Side chains for a minibinder against S100-A4

The site on protein S100-A4 mixes oily and aromatic side chains with charged ones, across both helices and loops. A binder must cover the nonpolar surface without stranding charges away from water. Here an 88-residue helical minibinder is varied, each design being built on the best design so far.

Target sequence: MACPLEKALDVMVSTFHKYSGKEGDKFKLNKSELKELLTRELPSFLGKRTDEAAFQKLMSNLDSNRDNEVDFQEYCVFLSCIAMMCNEFFEGFPDKQPRKK

Starting binder: SSPRELRKRFFKIKAQLIRLLLADVIGPREARRITDRIERVIDKEIDSPEAQRELRRMPGAAALLPHKSPEERREIVRFIKRALRALQ

Predicted complex (target, then binder):
């Protein structure tokens, strides 16, 4: 029986390859594949309507080697950013309720 | 890349995620204005401990948006705007 963290790593890796295998270089995500991955797998972080300018800037910030695609290493950086945002959620914002049970 | 440049890149990625999340709440034009100010802080003040604290708190607050009521979302937006004013 796989541990939850090992399952999470497996899902992370398999999710990348699910979308990178569709077009062009089958081991990198182009802009269309990245957008589809985010839309289907991380919809909470996109909102209801994708701002194309914001998405293009996200793509350019992920694409550290400037080849207009996102490799696995850059995808891992992206997921780390999301995980850090989620972790910062536990710090809350200034109106914390002191009497929560 | 240097550790400093990696830190800037991480915060810029978070800023664009904030922009995407805010656009549903306040519209894409206002979300861009907030994000442009965040990026200026990243570019000019990344070494400031106060700036680093606020650059961590804003993405954390924005991560709450999908799970909150409309009134709570407005409160989160006010928090983000106040944090940006503190860095002027």
């Amino acid at each position: 029986m796989a541990c939850p963290l090992e399952k999470a790593l497996d899902v992370m890796v398999s999710t990348f390859h699910k979308y990178s295998g569709k077009e062009g270089d089958k081991f990198k995500l182009n802009k269309s594949e990245l957008k589809e991955l985010l839309t289907r797998e991380l919809p909470s972080f996109l909102g209801k309507r994708t701002d194309e300018a914001a998405f293009q800037k996200l793509m350019s910030n992920l694409d550290s080697n400037r080849d207009n695609e996102v490799d696995f290493q850059e995808y891992c950086v992206f997921l780390s950013c999301i995980a850090m945002m989620c972790n910062e959620f536990f710090e809350g914002f200034p109106d914390k309720q002191p009497r929560k049970k | 890349s240097s550790p400093r440049e990696l830190r800037k890149r991480f915060f810029k990625i978070k800023a664009q995620l904030i922009r995407l999340l805010l656009a549903d709440v306040i519209g894409p034009r206002e979300a861009r204005r907030i994000t442009d100010r965040i990026e200026r802080v990243i570019d000019k003040e990344i070494d400031s401990p106060e700036a680093q604290r606020e650059l961590r708190r804003m993405p954390g607050a924005a991560a709450l948006l999908p799970h909150k009521s409309p009134e709570e979302r407005r409160e989160i937006v006010r928090f983000i705007k106040r944090a940006l004013r503190a860095l002027q």

All structures and outcomes are computed predictions, untested by experiment. Replaced residues belong to the binder, and the residues they touch belong to the target.

1. Problem: Phe10 in helix 1 rests on target Val77, Cys81 and Met84, and Phe79 in helix 4 on Phe93 and Pro94. What is the binding outcome of F10M/F79Y? Solution: A predicted improvement, and both replacements are kept. Met10 retains Cys81 and Met84, Tyr79 retains both partners, and binder Lys14 and Arg57 pick up target Cys81 and Pro94, respectively. Flexible methionine may let helix 1 settle, though either replacement could be responsible.

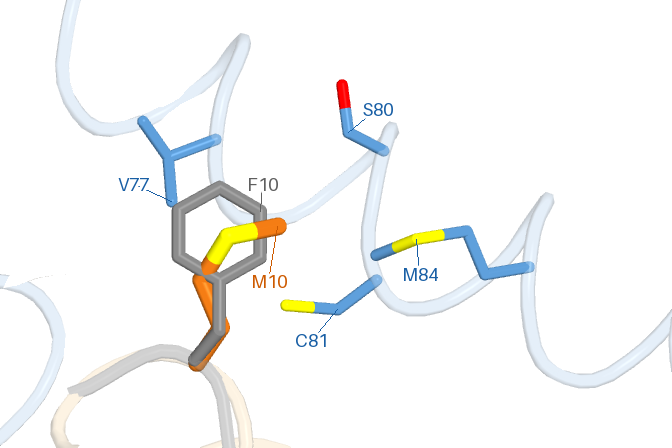
F10M beside target Val77, Cys81 and Met84, with the old side chain gray, the new one orange and target residues blue. Each close-up shows one of several predicted models, with close polar atoms joined by dashes; a bond that most other predictions lack is treated as absent in the text.

2. Problem: Leu21 in helix 1 touches target Phe45, while Glu75 in helix 4 has no steady partner. If we make L21R/E75R, do we lose affinity? Solution: Yes, predicted affinity falls. The binder cannot be placed reliably, so its contacts are unknown. Losing a nonpolar partner for Phe45 is a plausible cause.

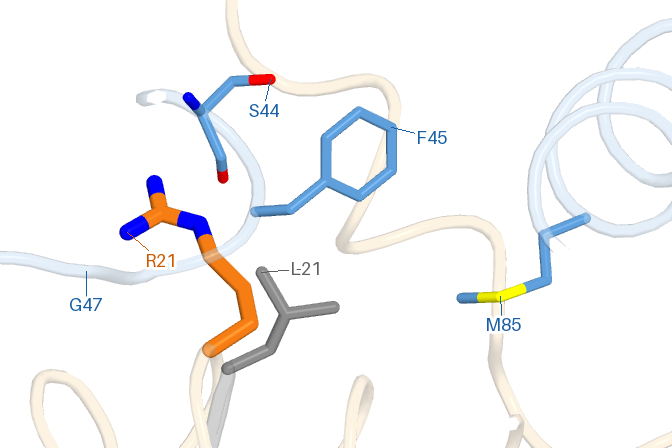
L21R near target Ser44, Phe45 and Met85.

3. Problem: Asp24 in helix 1 lies against target Gly47 and Lys48, hydrogen-bonding to the latter's backbone; Pro66 in helix 3 touches Ser44. Does D24G/P66V weaken or strengthen the association? Solution: It weakens the modelled association. No dependable arrangement emerges. Glycine has no side chain to hold the loop and may loosen its helix, but the valine could also contribute.

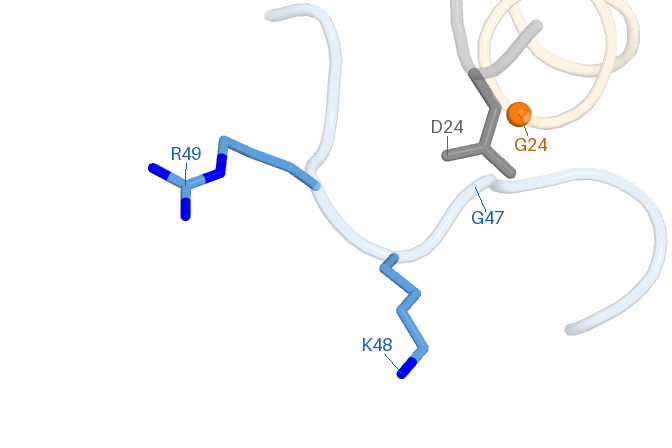
D24G beside target Gly47, Lys48 and Arg49.

4. Problem: Lys12 in helix 1 grazes target Asn61, and Glu50 in helix 3 grazes Arg99. Is K12T/E50Q an improvement over the best design so far? Solution: No, it is a predicted step backward. Thr12 meets Asn61, but binder Ile13 loses that contact, and Gln50 has no lasting partner. The contacts gained in design 1 also disappear, perhaps because branched threonine suits a helix less well.

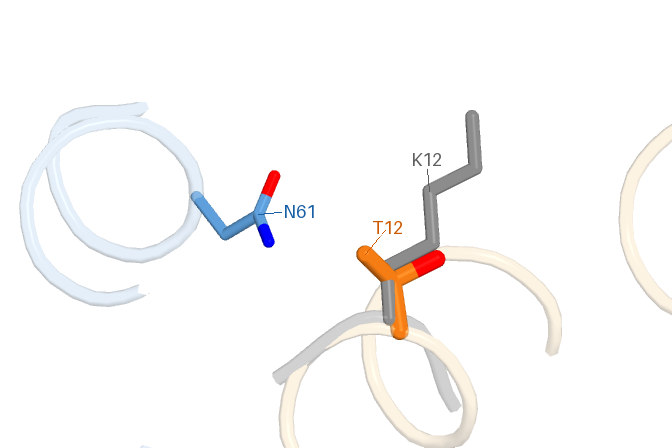
K12T beside target Asn61.

5. Problem: In helix 1, Ile13 touches target Asn61, Leu62 and Cys81, and Gln16 touches Lys57 and Leu58. Binder Tyr79 rests on Phe93 and Pro94. Is I13T/Q16M/Y79L deleterious to binding? Solution: Yes, it is predicted to be. The binder shifts: Thr13 meets Leu58 and Cys81, Met16 adds Ala54, and Leu79 keeps both partners. Smaller, polar threonine may fill isoleucine's largely oily niche poorly, though its effect is not isolated.

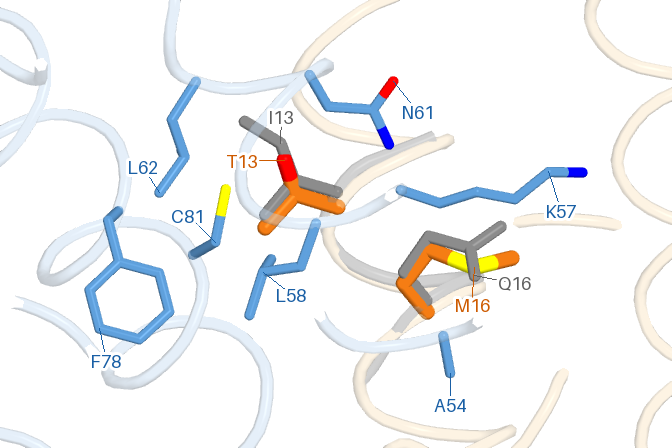
I13T/Q16M among target Lys57, Leu58, Asn61, Leu62 and Cys81.

6. Problem: Leu17 in helix 1 nestles against target Phe78 and Met85, and Leu21 against Phe45. Does L17W/L21Q reduce affinity? Solution: Yes, it reduces the computed affinity. Trp17 reaches further, adding Leu38, Leu42, Phe45, Leu58 and Ile82, and Gln21 hydrogen-bonds to the Phe45 backbone. However, binder Asp24 loses its hold on Lys48, suggesting that accommodating the pair costs the grip on the loop.

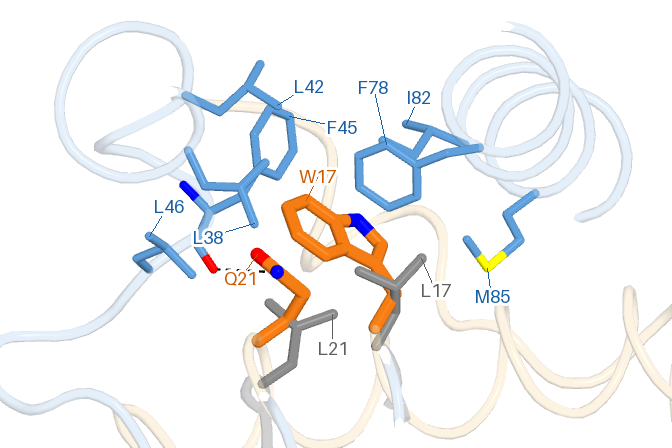
L17W/L21Q among target Leu38, Leu42, Phe45, Phe78 and Met85.

7. Problem: In helix 3, Ala63 touches target Phe45 and Met85, and Leu64 touches Phe89; Ala86 in helix 4 meets Arg99. What is the binding outcome of A63Q/L64K/A86R? Solution: A large predicted improvement, and all three carry forward. Gln63 keeps alanine's partners, Lys64 lies against Phe90, and Arg86 has no steady contact. These contacts do not explain so large a gain.

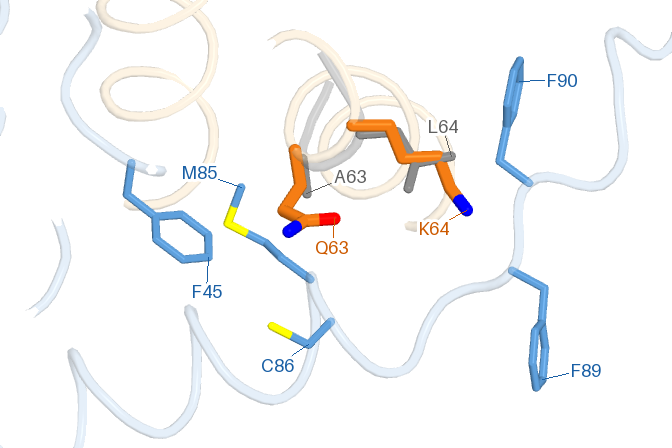
A63Q/L64K near target Phe45, Met85, Phe89 and Phe90.

8. Problem: Binder Lys12 brushes target Asn61, Gln16 lies against Lys57 and Leu58, and Glu75 lacks a stable partner. If we make K12E/Q16M/E75D, do we lose affinity? Solution: Yes, predicted affinity falls sharply. The complex is too uncertain to assign contacts. Q16M also appears in design 5, but the charge reversal at position 12 or aspartate's weaker helix preference could equally matter.

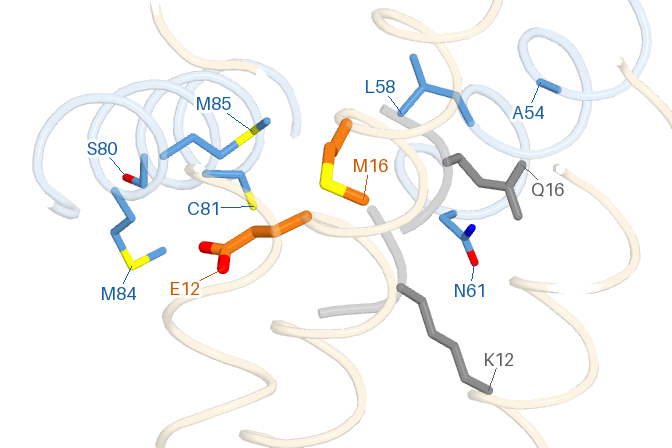
K12E/Q16M laid onto the earlier design's pose, with target Ala54, Leu58, Asn61, Cys81 and Met84.

9. Problem: Ile18 in helix 1 makes no consistent contact with the target. Does I18M weaken or strengthen the association? Solution: It strengthens the modelled association and is kept. Met18 only skims Met85, but binder Met10 gains Val77, Leu17 gains Phe45, and Arg57 forms a salt bridge with Glu88, while Lys64 leaves Phe90. The benefit is probably indirect, through a small adjustment in packing.

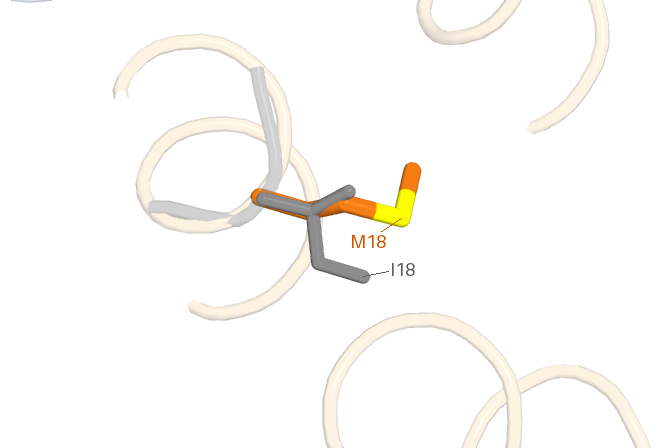
I18M, with no target residue close enough to draw.

10. Problem: Lys14 in helix 1 lies along target Cys81 and Met85. Is K14M an improvement over the best design so far? Solution: No, it is predicted to be on par, so lysine stays. Met14 adds Met84 while binder Met10 loses Val77. Lysine's hydrocarbon stem probably already supplies much of the packing that methionine offers.

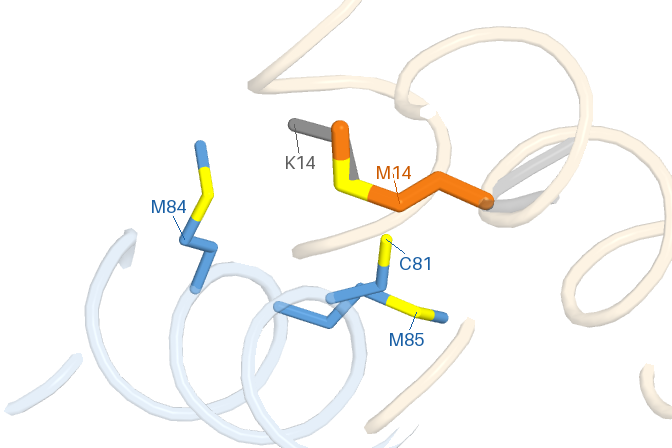
K14M beside target Cys81, Met84 and Met85.

11. Problem: Leu20 in helix 1 touches target Leu46, Asp51 and Ala54, and Gln63 touches Phe45, Met85 and Cys86. Is L20V/Q63Y deleterious to binding? Solution: Yes, severely so in the prediction. Val20 reaches only Leu46. Tyr63 keeps glutamine's partners, but binder Arg57 loses its salt bridge to Glu88. Valine may be too short, tyrosine may crowd its neighbours, or both.

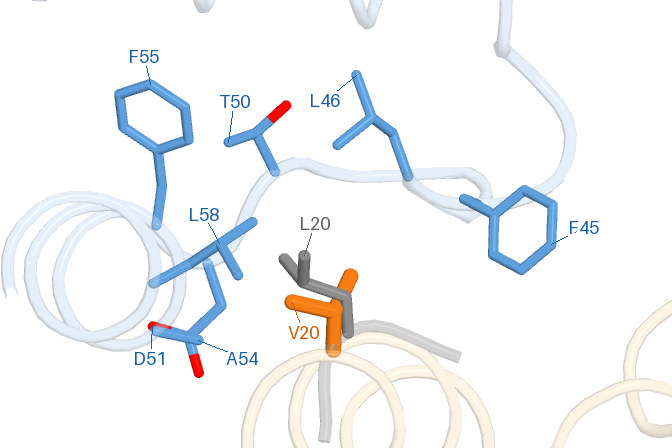
L20V among target Leu46, Asp51 and Ala54.

12. Problem: Binder Leu17 sits among target Phe45, Leu58, Phe78 and Met85. In helix 3, Gly60 skims Met85, Glu88 and Phe89, and Gln63 touches Phe45, Met85 and Cys86. Does L17F/G60Y/Q63V reduce affinity? Solution: Yes, computed affinity drops greatly. Phe17 trades Leu58 for Ile82, Tyr60 leans on Glu88 and Phe89, and Val63 loses Cys86. Binder Arg9 and Met10 also lose packing, so the added rings may disturb how helix 1 sits.

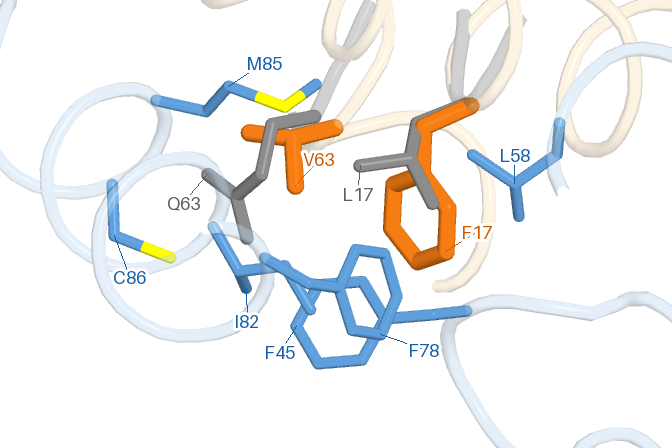
L17F/Q63V among target Phe45, Phe78, Ile82, Met85 and Cys86.

13. Problem: Arg19 in helix 1 forms a salt bridge with target Asp51, as Arg57 in helix 3 does with Glu88; Asp24 holds the Lys48 backbone. What is the binding outcome of R19I/D24Q/R57V? Solution: A large predicted reduction. Ile19 and Val57 make only glancing contacts, and Gln24 bonds to the Leu46 backbone instead. Losing both salt bridges is a likely cause.

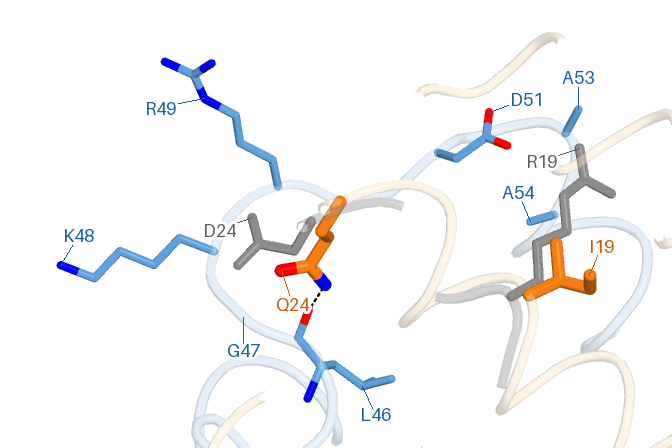
R19I/D24Q near target Leu46, Lys48, Asp51 and Ala54.

14. Problem: Binder Leu20 contacts target Leu46, Asp51 and Ala54. If we make L20M, do we lose affinity? Solution: No, predicted affinity holds level, and leucine stays. Met20 gives up Asp51 but reaches Phe55 and Leu58. Together with design 11, this suggests that the position accepts a nonpolar side chain of sufficient length.

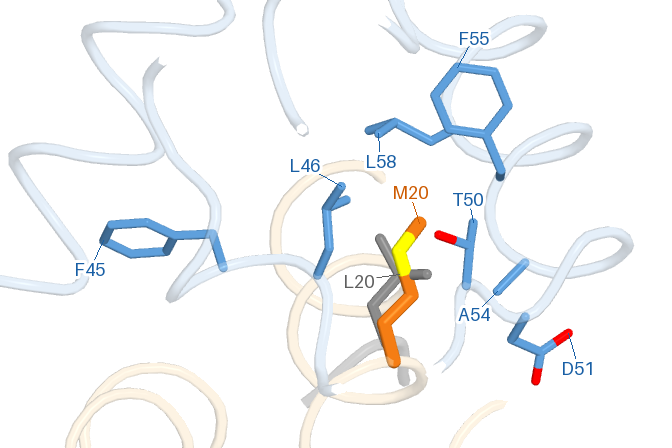
L20M among target Leu46, Ala54, Phe55 and Leu58.

15. Problem: Binder Arg19 pairs with target Asp51 and lies across Ala53 and Ala54. Does R19M weaken or strengthen the association? Solution: It greatly weakens the modelled association. The binder moves, Met19 lands on Phe45, and binder Arg9 and Met10 lose contacts. Methionine is long but uncharged, so this single replacement suggests that the salt bridge keeps helix 1 in register.

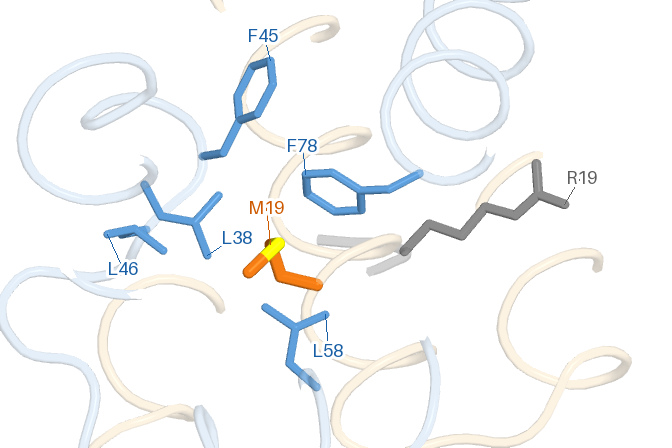
R19M with the old binder laid onto the new pose, near target Phe45, Leu46 and Leu58.

16. Problem: Binder Leu20 meets target Leu46, Asp51 and Ala54, and Gln63 meets Phe45, Met85 and Cys86. Is L20M/Q63A an improvement over the best design so far? Solution: No, it is predicted to be on par, and neither is kept. Met20 exchanges Asp51 for Phe55, and Ala63 touches only Met85. Since L20M alone is neutral, glutamine seems dispensable here, hinting that design 7 owes its gain to more than A63Q.

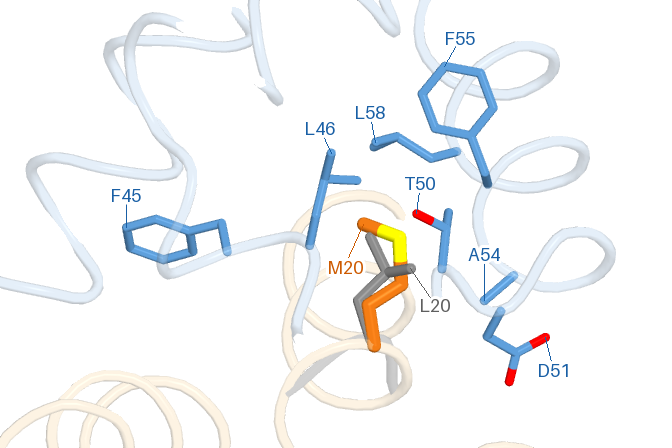
L20M beside target Leu46, Asp51, Ala54 and Phe55.

The best overall is design 9, which carries F10M/I18M/A63Q/L64K/F79Y/A86R and is predicted to bind far better than the start, with a confidently modelled interface.

Final binder: SSPRELRKRMFKIKAQLMRLLLADVIGPREARRITDRIERVIDKEIDSPEAQRELRRMPGAAQKLPHKSPEERREIVRYIKRALRRLQ

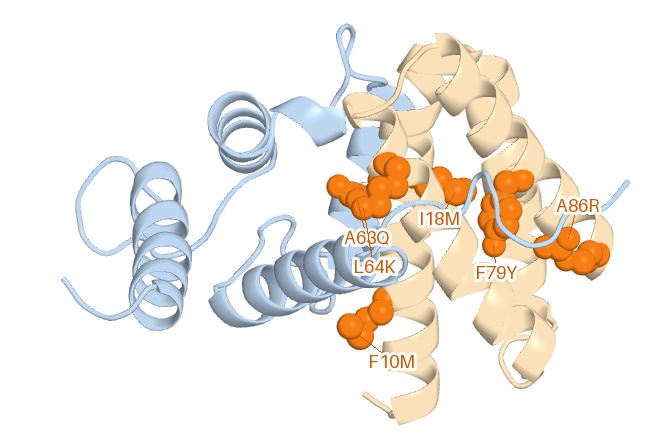
The whole final complex, target pale blue and binder pale orange, with side chains that differ from the start as orange spheres.

The predictions favor a helix 1 that lays medium-sized nonpolar side chains (Met10, Ile13, Leu17, Leu20 and Leu21) over the target's surface around Phe45, Leu58, Phe78, Cys81 and Met85. Binder position 20 takes leucine or methionine, position 14 takes lysine or methionine, and position 18 prefers methionine to isoleucine.

Polar contacts border this patch. Binder Arg19 with target Asp51 has the clearest support; Asp24 with the Lys48 backbone and Arg57 with Glu88 also look worth preserving. Further along, binder Lys64 and Tyr79 cover target Phe89 and Phe93, while position 63 appears to accept glutamine or alanine.

Above all, the predictions argue against removing the charge at binder position 19. On the weaker evidence of combined replacements, they also disfavor aromatic rings at 17, valine at 20, methionine at 16, and polar side chains at 13 or 21.